A tryptophan sits on a helical stretch of the reverse transcriptase zinc-binding domain-containing protein from Brachypodium distachyon, with a proline a turn before it and aliphatic side chains close by. That surface was the target for an antibody Fv. Every structure and outcome here was predicted by computer, and none came from a binding experiment.

Target sequence: MVVGNGSSTLFWEDRWMDGRAISKLAPALYQLISKRTCKSRNVNEALADQRWIRDIRGALGPVALWQYIQIRNLVRDVLLTDAADVLQIWI

Starting Fv: VH: QVQLVQSGAEVKKPGASVKVSCKASGYTADYTFYHWVRQAPGQGLEWMGTIYIDGSYINYAQKFQGRVSMTRDTSTSTVYMELSSLRYEDTAVYYCARQDIYLDYSDPDDDPFALEYWGQGTLVTVSS VL: QSVLTQPASVSGSPGQSITISCTGTSSDIGGYDVVSWYQQHPGKAPKLMIYEVNKRPSGVSSRFSGSKSGNTASLTISGLQAEDEADYYCFSLTSNDNYVFGGGTKLTVL

Backbone model:
């Protein structure tokens, strides 16, 4: 997925980070996110006021904490546009 | 600046217990982990365990499972390590060390994932 | 509890560069970019010198640098000085939310 406004792209499970899903980049952190949130939280909502941080349930052990830091750094510079999200086609 | 001040030296007999305190001064972070590390005379550093300051996370090195207890008193910014069933080989300097992480902080260089702050050490001698 | 492997001792002359190795596994050094290095002078608490493989805390000399390749981390001290004579320890997170120190390296400045 190439993210535009982030409204049709799932934050955790869609491959929107340069063809990579956050659930694969941060598996220990991903285990602390409810299944409902994983299936409904889009990129637009997740980045608004850093909502994705408040979706984390429970205490972060050291591995999950390290993964949190990596994801925070990756997403802090993401800029959303008014354009629709598009599926990236590899040719 | 964060400072860690530990309780004074202890002399204990085999089979006794010791409780070492570590009092922090300075600001707090979103995630504050305290580590306990010991060093026997002439030996290297040995990690004993980690406690999150709010008490929601505790992990002990397997070598110390069943003998070590780490606790905290957030009202006094103090963490404790208690080691029971002391043996002669438990003679060591015991250090507390602290790791701070800020959840909302955007600069990756300001969250060192490391033992940034150390107490002065507490000598515990086990002698009959 | 496993121990990361460091040489027991290294030595160098003033002005030289030396490197201290720290070898672990894919479950620690190789799995995470979190290795840190500590300097300890006799009778003193350890001091953080390098964190997250290659980052220096404020107040640590640029003569200290870090790197990692595969399961081996390295601490390099350039422009060696007498005050660098100390014990050096690597430290890493492991996949079981545990931590492990290396065995330590005594640096002697000749």
């Amino acid at each position: 997925m190439v993210v535009g406004n982030g409204s049709s792209t799932l934050f955790w499970e869609d491959r929107w980070m340069d063809g990579r899903a956050i659930s694969k980049l941060a598996p220990a952190l991903y285990q602390l996110i409810s299944k409902r949130t994983c299936k409904s939280r889009n990129v637009n909502e997740a980045l608004a006021d850093q909502r994705w941080i408040r979706d984390i349930r429970g205490a972060l052990g050291p591995v999950a904490l390290w993964q949190y830091i990596q994801i925070r750094n990756l997403v802090r510079d993401v800029l959303l546009t008014d354009a629709a999200d598009v599926l990236q086609i590899w040719i | 600046q964060v400072q860690l001040v530990q309780s004074g030296a202890e002399v204990k007999k085999p089979g006794a217990s010791v409780k070492v305190s570590c009092k922090a001064s300075g600001y707090t972070a979103d995630y504050t982990f305290y580590h306990w590390v010991r060093q026997a005379p002439g030996q290297g550093l040995e990690w004993m365990g980690t406690i999150y300051i709010d008490g929601s996370y505790i992990n002990y090195a397997q070598k110390f499972q069943g003998r070590v207890s780490m606790t905290r008193d957030t009202s006094t910014s103090t963490v404790y390590m208690e080691l029971s069933s002391l043996r002669y080989e438990d003679t060591a300097v015991y250090y507390c060390a602290r790791q701070d992480i800020y959840l909302d902080y955007s600069d990756p260089d300001d969250d060192p994932f490391a033992l940034e702050y150390w107490g002065q050490g507490t000598l515990v001698t086990v002698s009959s | 509890q496993s121990v990361l492997t460091q040489p027991a001792s290294v030595s160098g002359s003033p002005g030289q560069s030396i490197t201290i190795s720290c070898t672990g596994t894919s479950s620690d050094i190789g799995g995470y970019d979190v290795v840190s290095w500590y300097q300890q002078h006799p009778g003193k608490a350890p001091k953080l010198m390098i964190y997250e493989v290659n980052k220096r805390p404020s107040g640590v000399s640029s003569r200290f640098s870090g790197s990692k390749s595969g399961n081996t981390a390295s601490l390099t001290i350039s422009g060696l000085q007498a005050e660098d004579e100390a014990d050096y320890y690597c430290f890493s997170l492991t996949s079981n939310d545990n931590y492990v120190f290396g065995g330590g390296t005594k640096l002697t400045v000749l």

Residues are numbered sequentially along each chain, not by an antibody convention. The tryptophan is the target's W66. In the starting model, light-chain loops covered it and the target's G61, P62 and V63, while heavy-chain loops reached L60, L65, Y68, I69 and R72. A script chose the mutations, and each mutant was built on and compared with the best design so far, the reference.

The first mutant paired heavy-chain D104→P with light-chain D97→Y, and the modelled interface deteriorated sharply. D104 had no lasting contact, but D97 had rested against the target's G61, P62 and V63 and hydrogen-bonded to the V63 backbone. Tyrosine probably could not reproduce that compact fit, though the mutant's placement was too uncertain to tell.

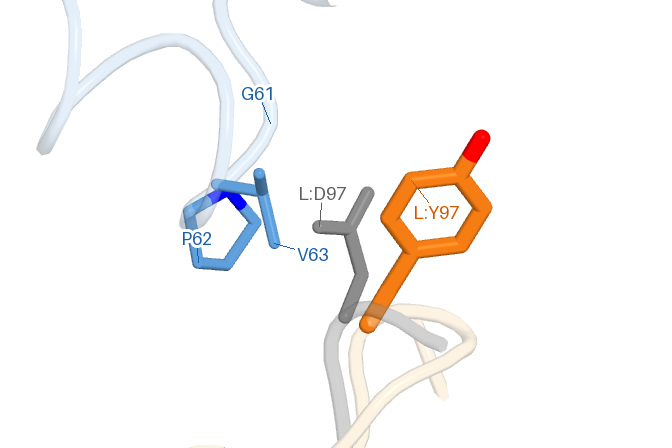
Light-chain D97→Y overlaid on the reference pose near target G61, P62 and V63, with the old side chain gray, the new one orange and the target blue. The close-ups each come from a single predicted structure, whose polar contacts are dashed; the description keeps to bonds found in a majority of the models.

With heavy-chain I101→L and light-chain Y99→F, the modelled interaction got weaker. I101 had touched the target's L65 and I69, and Y99 had leaned on P62. Moving a branch and dropping a hydroxyl are modest changes, yet no reliable binding arrangement emerged to show which mattered.

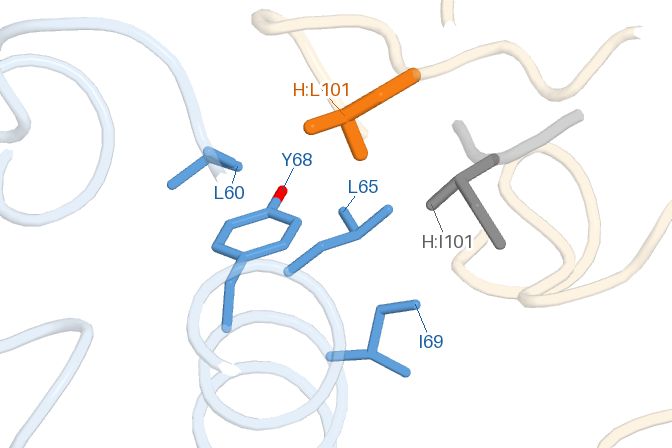
Heavy-chain I101→L beside target L60, L65, Y68 and I69.

Heavy-chain Y31→F, S56→G, D107→T and F113→P together also weakened the modelled interaction. Y31 had met the target's L60 and L65, while S56 and D107 contributed little contact. F113 had spanned P62, L65, W66 and I69, so replacing its broad ring with proline was a plausible cause, although the prediction could not place this mutant with confidence.

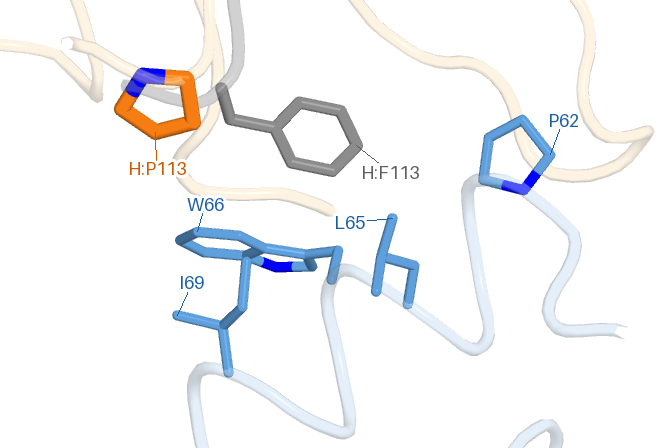
Heavy-chain F113→P with target P62, L65, W66 and I69.

Heavy-chain D104→N with light-chain D97→G made the modelled interface much worse. Glycine has no side chain to take over the hydrogen bond from D97 to the target's V63 backbone. That loss seemed likelier to matter than the change at 104, but there was no dependable pose to check.

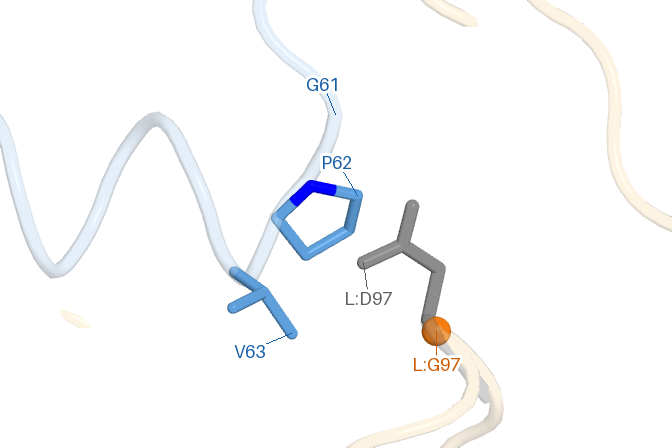
Light-chain D97→G overlaid on the reference pose by target G61, P62 and V63.

The next mutant combined heavy-chain F33→R and D107→F with light-chain Y32→R and D97→Q, and the modelled interaction became far weaker. F33 had lain against the target's L65, and Y32 against V63. Charged arginines probably suited these greasy partners poorly, and D97 was gone too. How the proteins would meet was left unresolved.

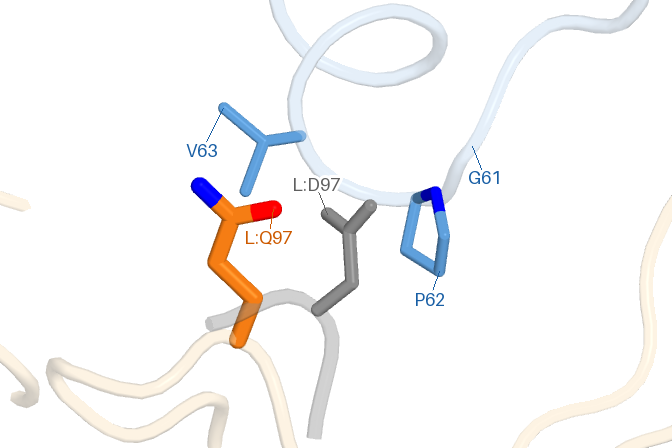
Light-chain D97→Q overlaid on the reference pose near target G61, P62 and V63.

After heavy-chain L103→N and light-chain Y99→N, the modelled interface deteriorated badly. L103 had contacted the target's Y68 through packing and a backbone hydrogen bond, and Y99 had covered P62. Two small amides offered less nonpolar surface, but without a trustworthy pose neither could be singled out.

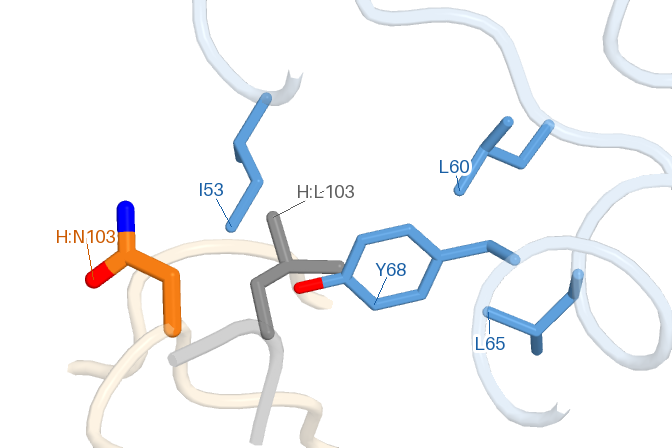
Heavy-chain L103→N among target I53, L60, L65 and Y68.

Light-chain V34→T and Y99→P left the modelled interaction much weaker, with no settled placement. Threonine put a hydroxyl where V34 had touched the target's W66. Proline removed the aromatic ring beside P62 and may also have distorted its own loop.

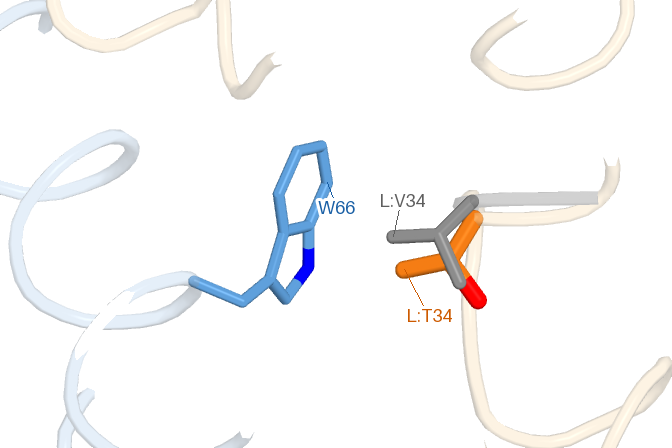
Light-chain V34→T overlaid on the reference pose next to target W66.

Heavy-chain L103→I came with light-chain L93→I, S95→E and D97→N, and the modelled interface suffered heavily. L103 had met the target's Y68, L93 had met P62 and V63, and S95 had grazed V63. Altering branching and charge at three light-chain positions may have disrupted the fit around V63, though the predicted complex was too doubtful to confirm it.

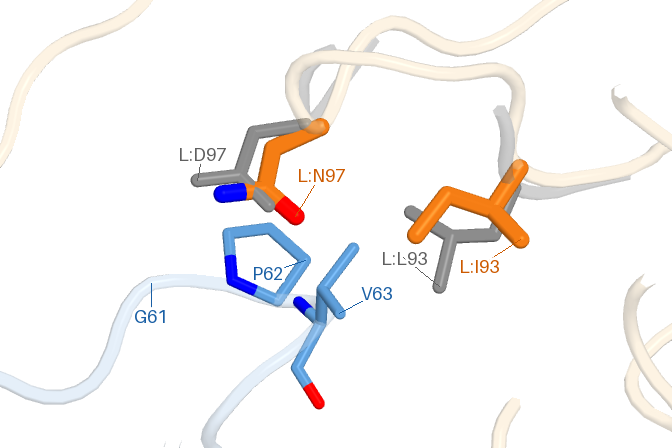
Light-chain D97→N and L93→I overlaid on the reference pose at target G61, P62 and V63.

Light-chain L93→F with Y99→W left the modelled interface about as it was. F93 kept the target's P62 and V63 and added W66, W99 stayed on P62, and heavy-chain F113 lost touch with P62. Larger rings evidently fitted without a net gain, and the starting design remained the reference.

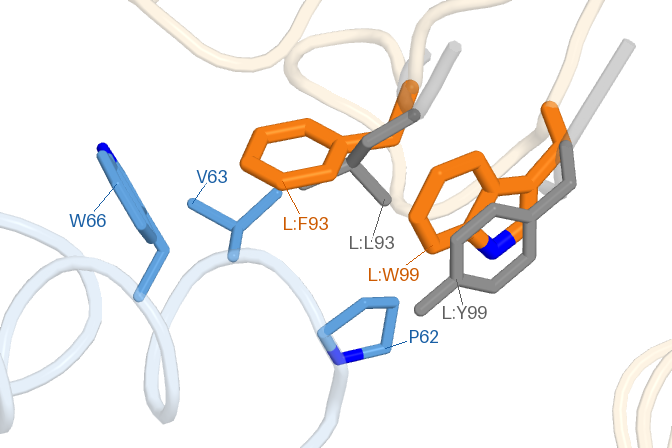
Light-chain L93→F and Y99→W around target P62, V63 and W66.

With heavy-chain F33→Y and D104→E, the modelled interface improved. Y33 kept its hold on the target's L65 and added a hydrogen bond to the L60 backbone, presumably through its new hydroxyl. E104 only brushed Q50. Heavy-chain I101 and L103 picked up Y68 and I53 respectively, while heavy-chain F113 lost P62 and light-chain L93 lost V63. The hydrogen bond was an appealing explanation, but the mutations were not tested apart. Both entered the new reference.

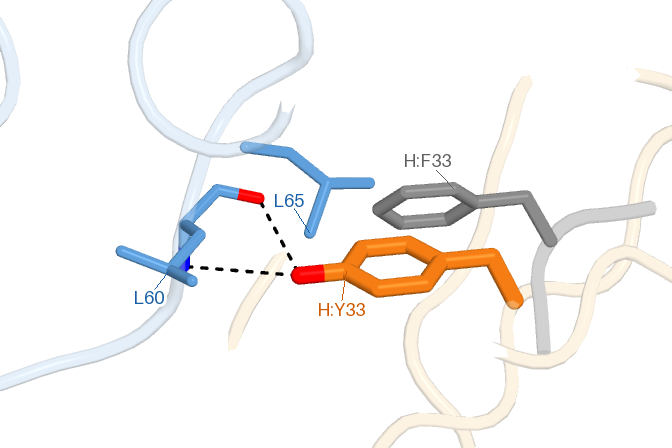
Heavy-chain F33→Y beside target L60 and L65.

Heavy-chain Y52→M, Y57→W and F113→M, together with light-chain D97→L, weakened the modelled interaction severely. M52 reached the target's A59, W57 lay on G61 and P62, and M113 kept the partners of F113. L97 touched V63 but could not hydrogen-bond to its backbone, and heavy-chain I101 and L103 lost packing. New contacts elsewhere, including a salt bridge from heavy-chain D109 to the target's R76, apparently did not compensate.

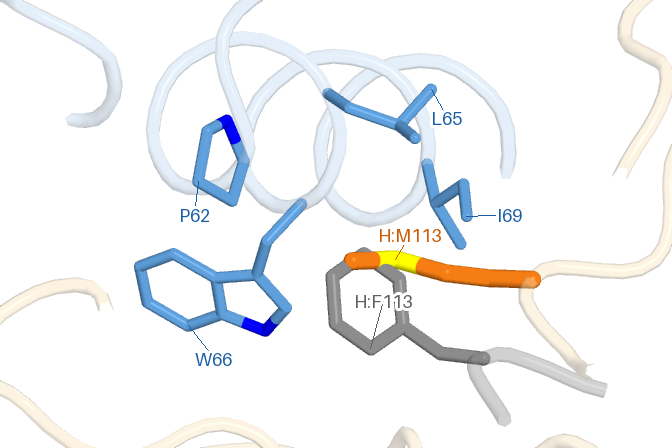
Heavy-chain F113→M with target P62, L65, W66 and I69.

The modelled interface deteriorated under heavy-chain Y102→D and light-chain L93→S. Position 102 lost its backbone hydrogen bond to the target's R72, even though aspartate might seem a natural partner for arginine. The small S93 kept P62 but no longer reached W66, as L93 had in this reference. Several neighboring heavy-chain contacts also slipped, suggesting a looser fit.

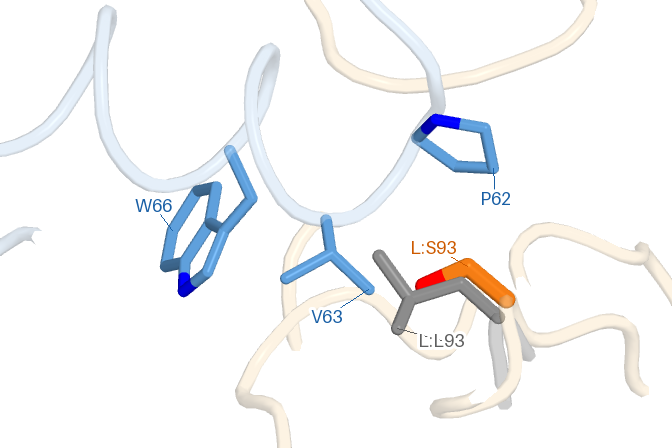
Light-chain L93→S near target P62, V63 and W66.

Heavy-chain Y102→A and F113→Y strengthened the modelled interaction. A102 preserved the backbone hydrogen bond to the target's R72, so that bond needed no aromatic ring. Y113 still lay across L65, W66 and I69 and now hydrogen-bonded to the P62 backbone. As at position 33, tyrosine seemed to add a polar anchor without sacrificing packing, though alanine may have helped too. This mutant became the reference.

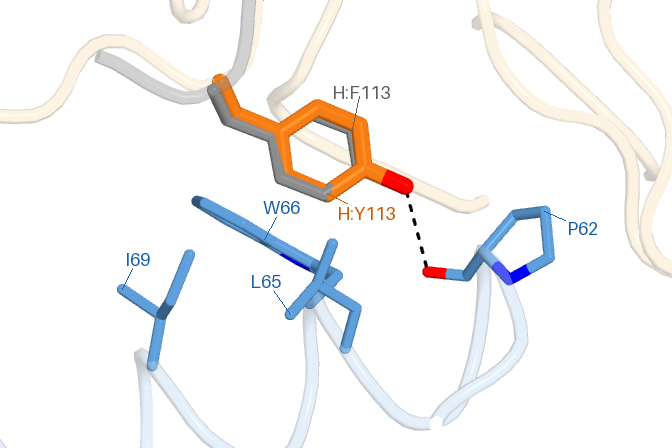
Heavy-chain F113→Y against target P62, L65, W66 and I69.

Heavy-chain L103→S and E104→S made little difference to the modelled interface. S103 gave up packing against the target's I53 and Y68 but retained the backbone hydrogen bond to Y68, and position 104 remained peripheral. Here the main chain may have mattered more than the side chains. The reference was unchanged.

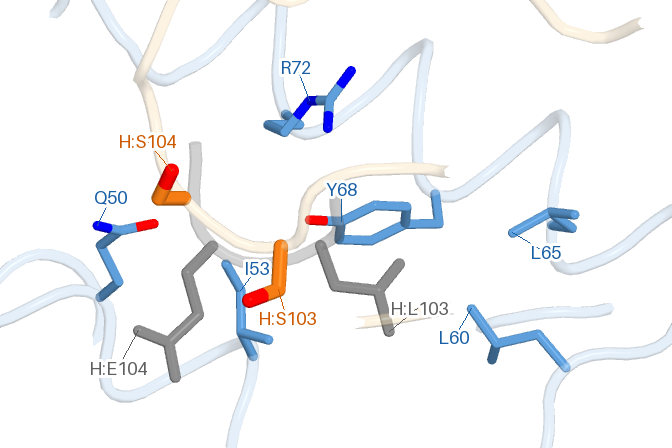
Heavy-chain L103→S and E104→S near target Q50, I53, L60, L65, Y68 and R72.

Heavy-chain Y31→L, Y52→N and P112→S were joined by light-chain V34→A, and the modelled interface improved. The mutated positions explained little: L31 skimmed the target's L60 and L65, N52 and S112 made no persistent contact, and A34 still touched W66. Elsewhere, heavy-chain E104 formed a salt bridge with the target's R54 and heavy-chain P108 settled against R72, while heavy-chain I101 let go of I69. The long heavy-chain loop had perhaps been reseated. All four mutations were carried forward.

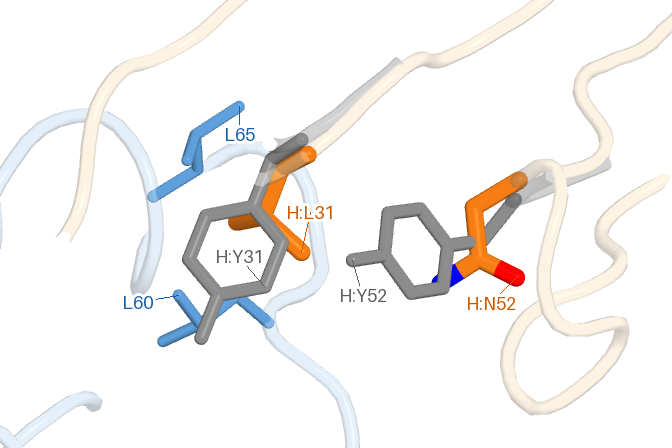
Heavy-chain Y31→L and Y52→N with target L60 and L65.

Heavy-chain L31→Y and L103→V gave a weaker modelled interaction. The restored Y31 pressed against the target's L60 and Y68, while V103 only skimmed I53 and Y68. Heavy-chain E104 lost its packing with R54, and heavy-chain D109 lost its salt bridge to R76. Since serine had been tolerated at 103, lost bulk alone was an unconvincing explanation. Valine's branching or the returning tyrosine may have shifted the loop.

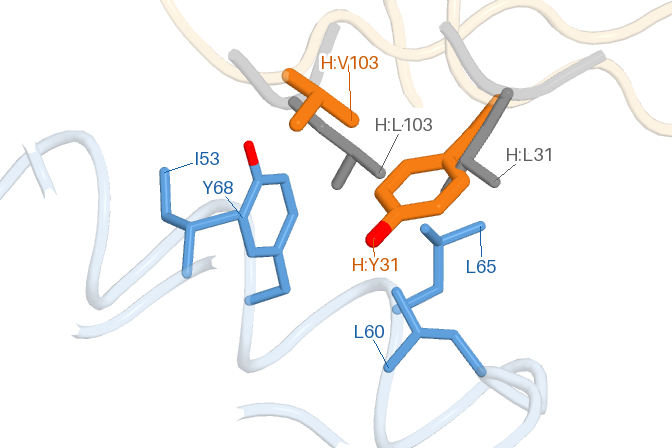
Heavy-chain L103→V and L31→Y among target I53, L60, L65 and Y68.

With heavy-chain Y33→K and light-chain D97→S, the modelled interface deteriorated drastically. The original side chains had hydrogen-bonded to the target's backbone at L60 and V63, and Y33 had also covered L65. Replacing both probably removed anchors on both chains, and the Fv could no longer be positioned reliably.

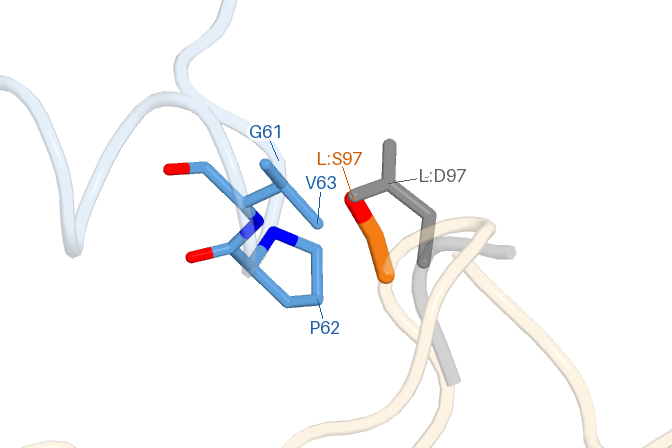
Light-chain D97→S overlaid on the reference pose by target G61, P62 and V63.

The best design therefore carried heavy-chain Y31→L, F33→Y, Y52→N, Y102→A, D104→E, P112→S and F113→Y, plus light-chain V34→A. Its modelled interface was confidently predicted and far better than the starting one.

Final Fv: VH: QVQLVQSGAEVKKPGASVKVSCKASGYTADLTYYHWVRQAPGQGLEWMGTINIDGSYINYAQKFQGRVSMTRDTSTSTVYMELSSLRYEDTAVYYCARQDIALEYSDPDDDSYALEYWGQGTLVTVSS VL: QSVLTQPASVSGSPGQSITISCTGTSSDIGGYDAVSWYQQHPGKAPKLMIYEVNKRPSGVSSRFSGSKSGNTASLTISGLQAEDEADYYCFSLTSNDNYVFGGGTKLTVL

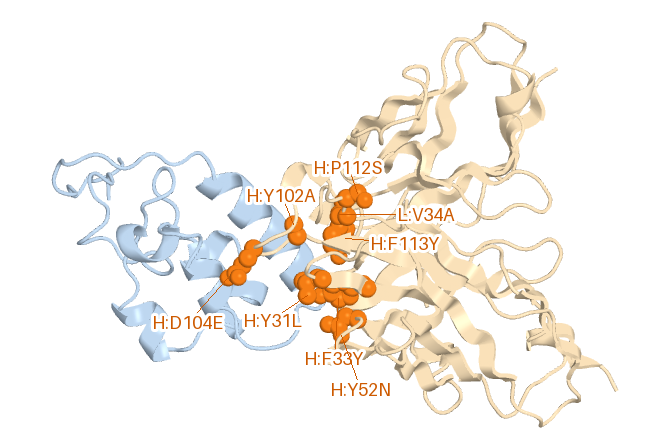
The whole final complex, with the target pale blue, the binder pale orange and side chains that differ from the start as orange spheres.

For this target, the predictions favored nonpolar cover over P62, V63, L65, W66 and I69, secured by hydrogen bonds to the target's backbone. Tyrosines at heavy-chain 33 and 113 supplied both, bonding to L60 and P62. Light-chain D97 bonded to V63, probably well suited to a backbone amide near the start of a helix. Every mutant that replaced it was predicted to fare far worse, although each carried other mutations too. Around P62, the favored designs kept a hydrophobic residue at light-chain 93 and tyrosine at 99, where tryptophan was also tolerated.

Farther along, heavy-chain I101 and L103 packed against the target's Y68, and alanine sufficed at 102 for backbone hydrogen bonds. Acidic heavy-chain E104, D111 and D109 paired with the target's R54, R72 and R76 respectively, though their separate contributions were never established. The predictions argued against positive charges facing L65 or V63, prolines in place of contacting aromatic rings, and mutations that gave up the hydrogen bonds to the target's backbone.